User: The target is a DUF7674 domain-containing protein from Cytophagales, and the binder is a nanobody.

Target sequence: MNFIIVKPQLSKEELIELIIKEFPPTKEDILDEIYEGLIHLQVGVLADYTNQCIQKSRFDEVSRIFQFFDAVIDKVDSETDNAFYVSFLEHIDMDDGSNKQNEAIKLLPKKYLEAYKGLRNFS

Starting nanobody: QVQLVESGGGLVQPGGSLRLSCAASGSIFSFSEMGWYRQAPGEQRESVASMLLGYILVYADSVKGRFTISRDNAKNTVALQMNSLKPEDTAVYYCHAAYRSPDERPSYWGQGTQVTVSS

Backbone model:
Amino acid sequence: MNFIIVKPQLSKEELIELIIKEFPPTKEDILDEIYEGLIHLQVGVLADYTNQCIQKSRFDEVSRIFQFFDAVIDKVDSETDNAFYVSFLEHIDMDDGSNKQNEAIKLLPKKYLEAYKGLRNFS
Amino acid sequence: QVQLVESGGGLVQPGGSLRLSCAASGSIFSFSEMGWYRQAPGEQRESVASMLLGYILVYADSVKGRFTISRDNAKNTVALQMNSLKPEDTAVYYCHAAYRSPDERPSYWGQGTQVTVSS
């Protein structure tokens, strides 16, 4: 029987600080007192920012956001992991067939594509 | 292929310090993650400290405030400064490096360096 590897933890507070530092346009909304302590709403701000970047064709920024997500997802606790899927990934609009959304989905690492499609559609 | 070589392990008394270094044969900028794991006999290998995307530093709770990961771009090395060492830190310490990839790219491990904290 294989042993379970215990990962280092990136706390919710540390993650939020990283997001604000790396993606400054998210700061005001993430630090809204209504969102305090609500990790789903806080990572949802990053999804909103991602959607804005897609609509503005800022694909270098979209790529940076997906690289950030990929880098931290294995270092966060289970609640934050779930929030990244159901409040971040699920809330990014990349499936309406428009040129901008088609470009954006190409930037999502392939290992998340099955999860993204599942979250957007019941199959 | 990438080779990782650890150095700096040894025997130290509780409360002491050691500095581990990991030299890489390829550019450390090409990895999405570099860091340190440790494994004591009969235990799982656990992540100790990681540097993600070159700037995100993540630590195991048991070492926060005592250990510091850093890199030296000129020497192409990643280091682990270990202060306030405890007997519980006794383990083989491994350097680890991984690429960003949408598919499986190999990750690389060093052969390990022993750290023993004993009075």
């Amino acid at each position: 029987m294989n042993f379970i590897i215990v990962k280092p933890q990136l706390s919710k507070e540390e993650l939020i600080e990283l997001i604000i530092k790396e993606f400054p346009p998210t700061k005001e909304d993430i630090l809204d007192e209504i969102y305090e302590g609500l990790i789903h709403l806080q990572v949802g701000v990053l999804a909103d920012y991602t959607n804005q970047c897609i609509q503005k064709s800022r694909f270098d920024e979209v790529s940076r956001i997906f690289q950030f997500f990929d880098a931290v997802i294995d270092k966060v606790d289970s609640e934050t992991d779930n929030a990244f899927y159901v409040s971040f990934l699920e809330h990014i609009d990349m499936d309406d067939g428009s040129n901008k959304q088609n470009e954006a989905i190409k930037l999502l690492p392939k290992k998340y594509l099955e999860a993204y499609k599942g979250l957007r559609n019941f199959s | 292929q990438v080779q990782l070589v650890e150095s700096g392990g040894g025997l130290v008394q509780p409360g002491g310090s050691l500095r581990l270094s990991c030299a890489a044969s390829g550019s450390i900028f090409s990895f999405s993650e570099m860091g340190w794991y440790r494994q004591a006999p009969g235990e799982q290998r656990e992540s100790v400290a990681s540097m993600l995307l070159g700037y995100i530093l993540v630590y195991a709770d048991s070492v926060k405030g005592r250990f510091t990961i850093s890199r030296d771009n000129a020497k192409n090395t990643v280091a682990l400064q270990m202060n306030s060492l405890k007997p519980e830190d006794t383990a083989v310490y491994y350097c680890h490096a991984a690429y960003r990839s949408p598919d499986e790219r190999p990750s690389y491990w060093g052969q390990g360096t022993q750290v023993t904290v004993s009075s």

How does this design sit on the target?

Model: It leans mostly on CDR2. Numbered sequentially rather than by an antibody scheme, binder L52 rests against target A71 and K75, L53 against target A71, I56 against target L18 and F68, and V58 against the target's P8 to L10 loop. Binder Y55 hydrogen-bonds to target E22, while binder E33 and K64 form salt bridges with target K75 and E14, respectively. Structures and outcomes alike are computed, so a prediction, not an assay, settles each comparison.

User: With that design as the baseline, what do the binder edits L53Y and R100N do?

Model: They come out far behind in the prediction. Binder L53 lies against target A71 in the baseline, while R100 in CDR3 only grazes target D70. The variant has no reliable placement, so its contacts are unknown. Tyrosine may be too bulky beside that helix, but either edit could be responsible.

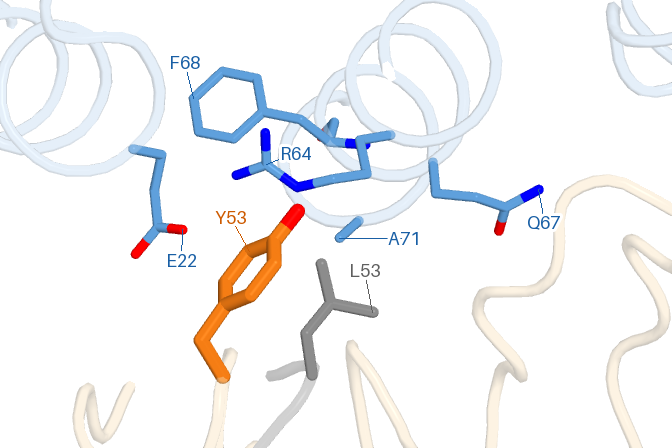
Binder edit L53Y is shown near target Q67, F68 and A71, with the old side chain gray, the new one orange and target residues blue. Throughout, dashed lines are the polar contacts of just the one model drawn; the description keeps to bonds found in a majority of the models.

User: What about Y55I, V58I and R100N?

Model: This step is a large predicted loss, with no dependable pose. Isoleucine cannot reproduce the hydrogen bond from binder Y55 to target E22, and enlarging binder V58 might crowd the target's P8 to L10 loop. Neither effect can be separated from R100N.

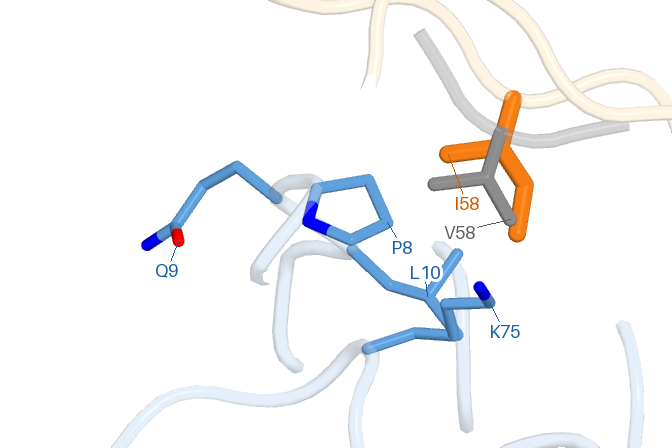
Binder edit V58I is shown beside target P8, Q9, L10 and K75.

User: And Y55W with P102T?

Model: The pair falls behind in the prediction, and its placement is uncertain. Binder P102 in CDR3 has no lasting contact to lose. Tryptophan keeps binder position 55 aromatic, but its larger ring lacks a hydroxyl and may suit target E22 less well.

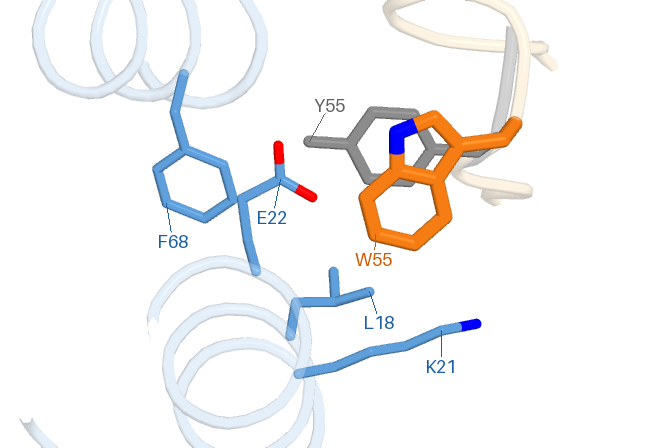
Binder edit Y55W is shown with target L18, K21, E22 and F68.

User: How do L52F and V58T fare?

Model: They land far behind in the prediction, without a trustworthy pose. Phenylalanine may overfill the space binder L52 occupies against target A71 and K75. Threonine keeps the shape of binder V58 but brings a hydroxyl toward nonpolar target P8 and L10.

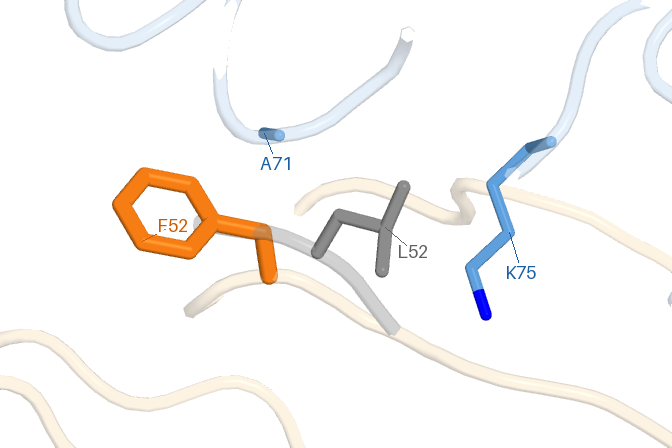
Binder edit L52F is laid onto the baseline pose beside target A71 and K75.

User: What happens with E33R, Y55G and R100Y?

Model: The predicted loss is large. Reversing the charge of binder E33 in CDR1 could turn its attraction to target K75 into repulsion, and glycine removes the side chain that meets target E22. With no settled pose, the part played by R100Y cannot be read.

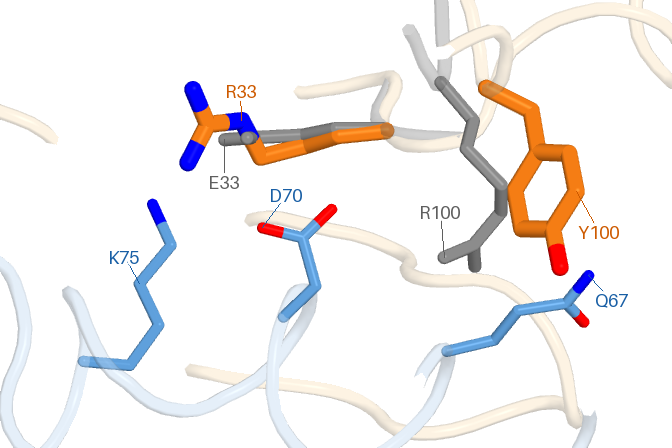
Binder edits R100Y and E33R are laid onto the baseline pose near target Q67, D70 and K75.

User: What about R100Y with P102L?

Model: This pair comes out far ahead in the prediction and becomes the baseline. Where arginine only brushed target D70, binder Y100 lies against target Q67, D70 and P109. Binder L102, unlike the proline, nestles against target L107 and P109 and forms a backbone-to-backbone hydrogen bond with target K110. Elsewhere, binder Y37 and S50 gain hydrogen bonds to target K75, and binder D103 meets target K110.

The ring and the leucine plausibly give CDR3 a nonpolar foothold around target P109, and replacing proline also frees a backbone NH. The credit belongs to the pair.

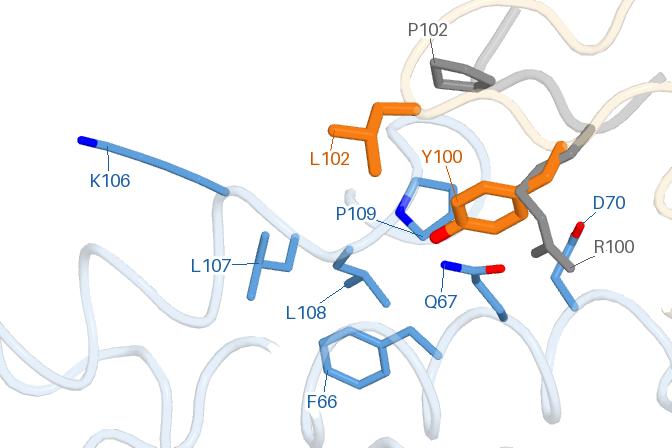
Binder edits R100Y and P102L are shown with target Q67, D70, L107 and P109.

User: From there, what do F29S, Y55R and S107A do?

Model: They bring a predicted gain, and all three join the baseline. Binder R55 trades the tyrosine's hydrogen bond and packing for a salt bridge with target E22, though it also sits near the positive charge of target R64. Binder V58 picks up contact with target K75. Binder positions 29 in CDR1 and 107 in CDR3 make no stable contact before or after, so the salt bridge is the likeliest explanation, although this step does not isolate it.

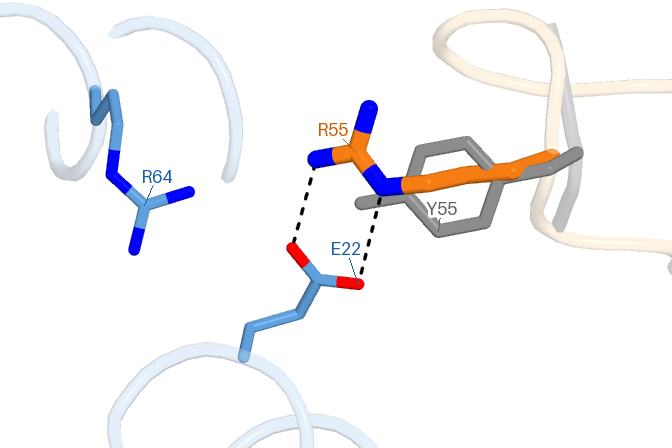
Binder edit Y55R is shown with target E22 and R64.

User: How about L52A and L102F?

Model: A large predicted loss follows, and the binder has no reliable placement. Alanine probably covers less of target A71 and K75 than binder L52 does, while a rigid phenylalanine ring may fit target L107 and P109 less well than binder L102.

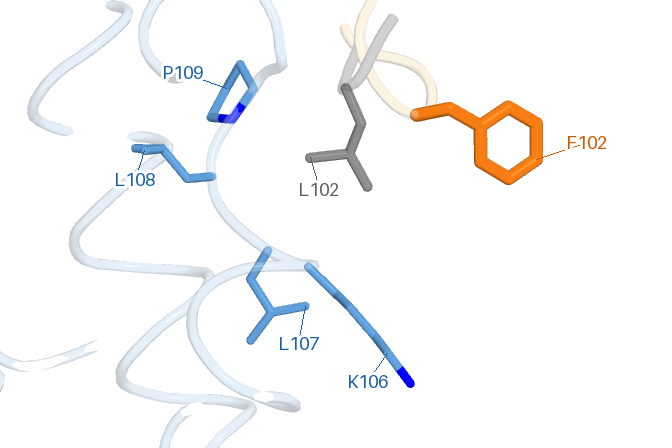
Binder edit L102F is laid onto the baseline pose beside target K106 through P109.

User: And S50G with L52P?

Model: These CDR2 edits come out far behind in the prediction. Glycine lacks the hydroxyl that binder S50 offers target K75, and proline replaces the leucine covering target A71 and K75. Both could also distort the binder backbone, but the pose is too uncertain to tell.

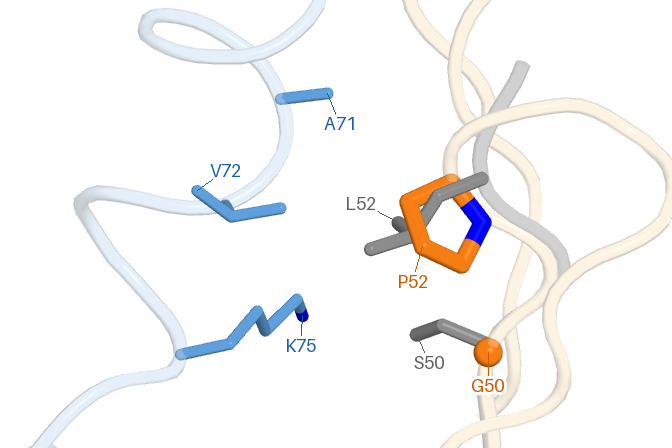
Binder edits L52P and S50G are laid onto the baseline pose near target A71, V72 and K75.

User: What do I56S and Y100F give?

Model: They give a large predicted loss. Binder F100 still touches target Q67, D70 and P109. Binder S56 keeps target L18 and adds a hydrogen bond to target E22, but lets go of target F68. Binder L53 and W109 gain contact with target F68 and F3, respectively, while binder Y37, R45 and S50 lose their links to target I4, I5 and K75.

A small polar residue seems a poor substitute for isoleucine on this nonpolar patch, though the missing tyrosine hydroxyl may matter too.

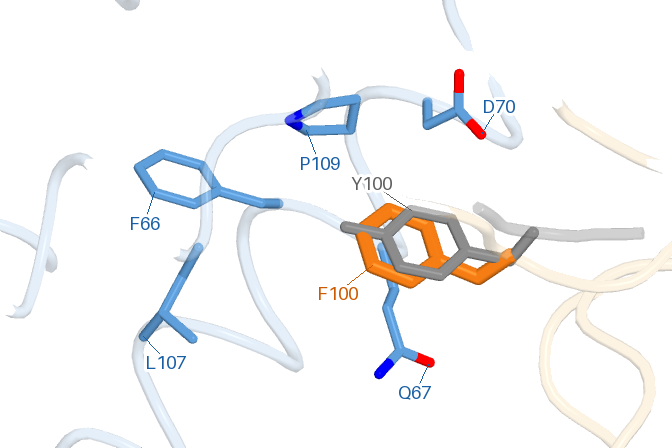
Binder edit Y100F is shown among target Q67, D70 and P109.

User: What about Y100K and L102I?

Model: The prediction puts them far behind. Binder K100 keeps target Q67 but loses D70 and P109, and binder I102 holds none of the leucine's contacts. The salt bridge from binder D103 to target K110 disappears, and binder E33 ends up near the like charge of target D74. CDR3 appears to need particular shapes, which a flexible lysine and a beta-branched isoleucine together fail to supply.

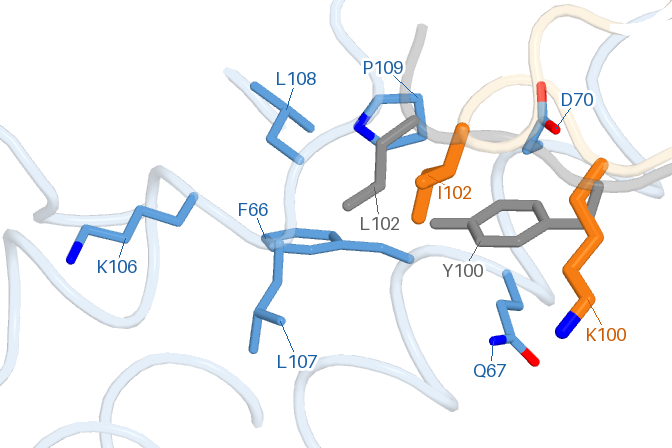
Binder edits Y100K and L102I are shown with target Q67, D70, L107 and P109.

User: How do R55S, Y59E and L102A compare?

Model: They trail the baseline by a wide predicted margin. Binder S55 loses the salt bridge to target E22. Binder A102 retains the backbone bond to target K110 but no longer reaches target L107 or P109, and binder position 59 in CDR2 only skims target Q9 either way. Target K75 switches its hydrogen bond from binder S50 to S47, and binder Y37 leaves target I4. The shortened side chains at 55 and 102 are the likely cost.

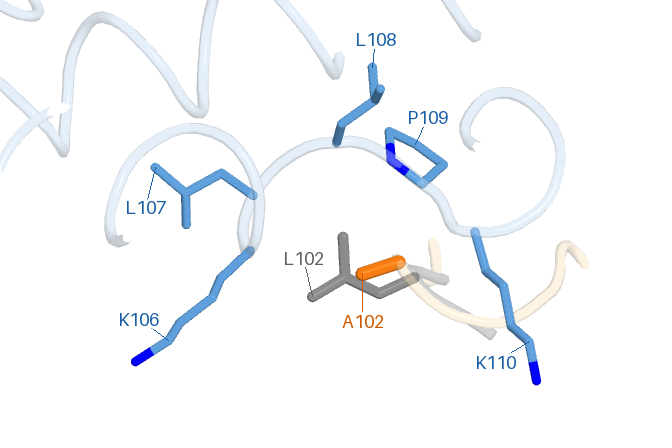
Binder edit L102A is shown beside target K106 through K110.

User: And Y59T with Y100T?

Model: That is a large predicted loss, with no dependable pose. Binder Y59 hardly meets target Q9, whereas binder Y100 spans target Q67, D70 and P109, a surface threonine is probably too small to cover. An effect of Y59T on the nanobody's own structure is also possible.

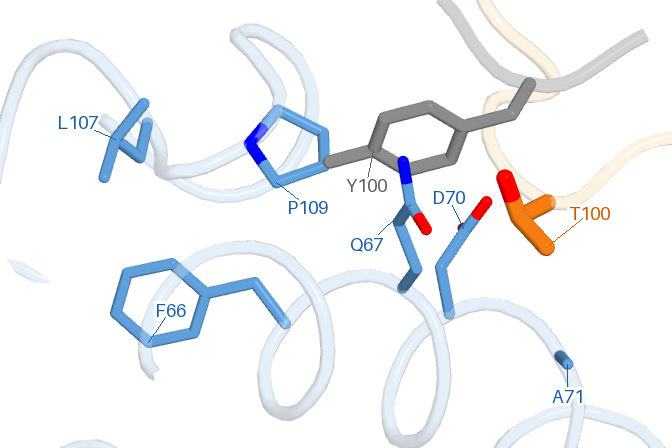
Binder edit Y100T is shown near target Q67, D70, A71 and P109.

User: What happens with L53F and Y59Q?

Model: The design drops far behind in the prediction and cannot be placed reliably. Both aromatic replacements for binder L53 accompany losses, suggesting limited room near target A71. Neither comes alone, however, and the faint contact between binder Y59 and target Q9 says little about Y59Q.

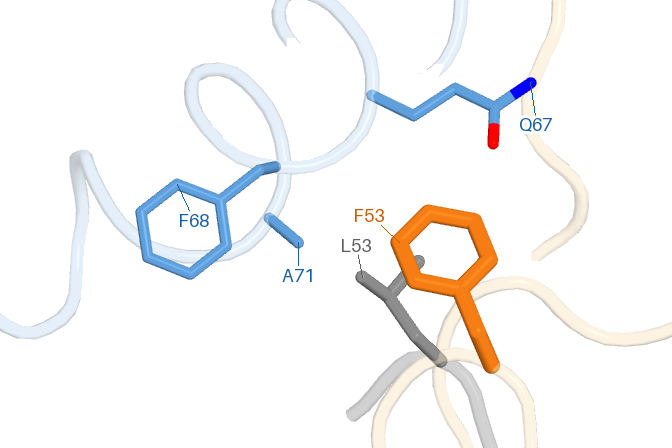
Binder edit L53F is shown beside target Q67, F68 and A71.

User: What about R55Y, Y100T and R105N?

Model: Together they make a large predicted loss. Binder Y55 returns to hydrogen bonding and packing with target E22 in place of the salt bridge. Binder T100 touches and hydrogen-bonds to target D70 but gives up Q67 and P109. In CDR3, binder N105 removes a positive charge near target K111, rests against that residue and bonds to target D70.

Binder S47, L53 and A60 gain contacts, but binder I56, V58 and L102 lose their packing with target F68, K75 and P109, respectively. The new hydrogen bonds apparently do not repay the lost packing and salt bridge.

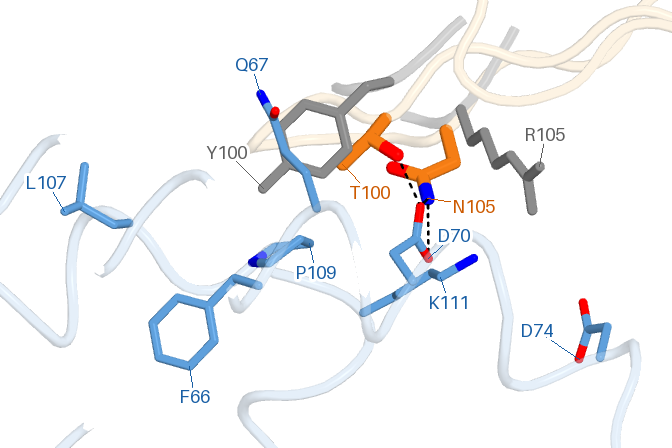
Binder edits Y100T and R105N are shown with target Q67, D70, P109 and K111.

User: How do S50N and L52A do?

Model: They come out far behind in the prediction, with an unresolved pose. Asparagine may not match the geometry of binder S50's bond to target K75, and alanine offers less surface to target A71 and K75. Every replacement of binder L52 accompanies a large loss, though always alongside another edit.

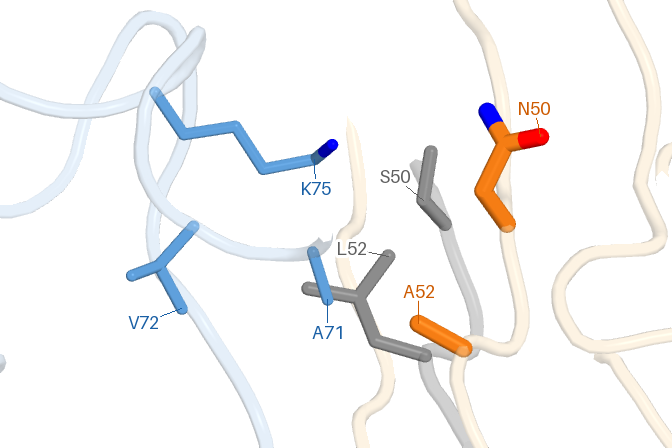
Binder edits L52A and S50N are shown near target A71, V72 and K75.

User: And E33Q with V58H?

Model: The result is a large predicted loss, without a reliable placement. Glutamine removes the charge that binder E33 pairs with target K75. Histidine is bigger and more polar than binder V58 and may fit poorly among target Q9, L10 and K75.

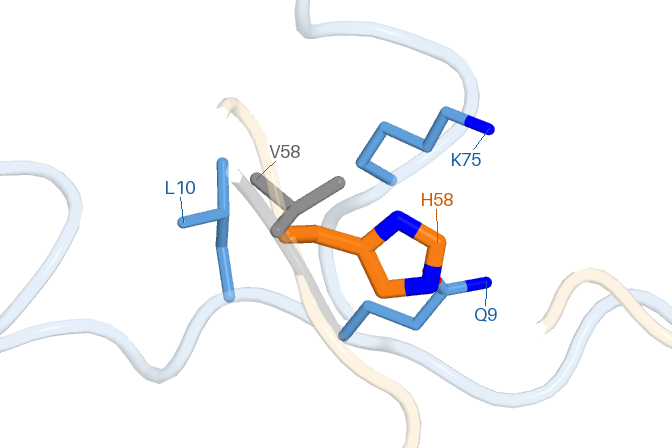
Binder edit V58H is laid onto the baseline pose beside target Q9, L10 and K75.

User: Which design is best overall, and what does this target want?

Model: The best carries F29S, Y55R, R100Y, P102L and S107A. It is far ahead of the start in the prediction, with a confidently modelled interface.

Final nanobody: QVQLVESGGGLVQPGGSLRLSCAASGSISSFSEMGWYRQAPGEQRESVASMLLGRILVYADSVKGRFTISRDNAKNTVALQMNSLKPEDTAVYYCHAAYYSLDERPAYWGQGTQVTVSS

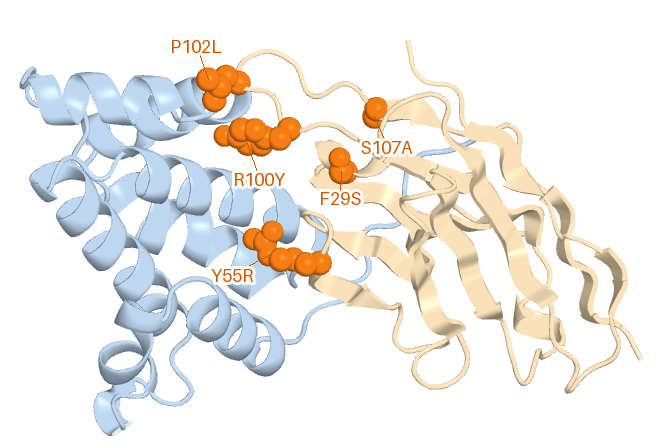
The whole final complex is shown with the target pale blue, the binder pale orange and the side chains that differ from the start as orange spheres.

The predictions favor a binder that packs with both CDR2 and CDR3. In CDR2, that means medium-sized aliphatic side chains: binder L52 and L53 over target A71, I56 on target L18 and F68, and V58 by target Q9, L10 and K75. In CDR3, it means tyrosine at binder position 100 and leucine at 102, both meeting target P109, with a backbone bond to target K110.

Around that packing, they favor complementary charges, with binder E33, R55, K64 and D103 facing target K75, E22, E14 and K110, respectively. Binder S50 adds a hydrogen bond to target K75, and the framework lies along target I4 and I5.

They disfavor shrinking the packing residues, swapping the aliphatic ones for rings or polar groups, and removing the negative charge beside target K75. Since every step combines edits, each of these preferences is an inference about its position.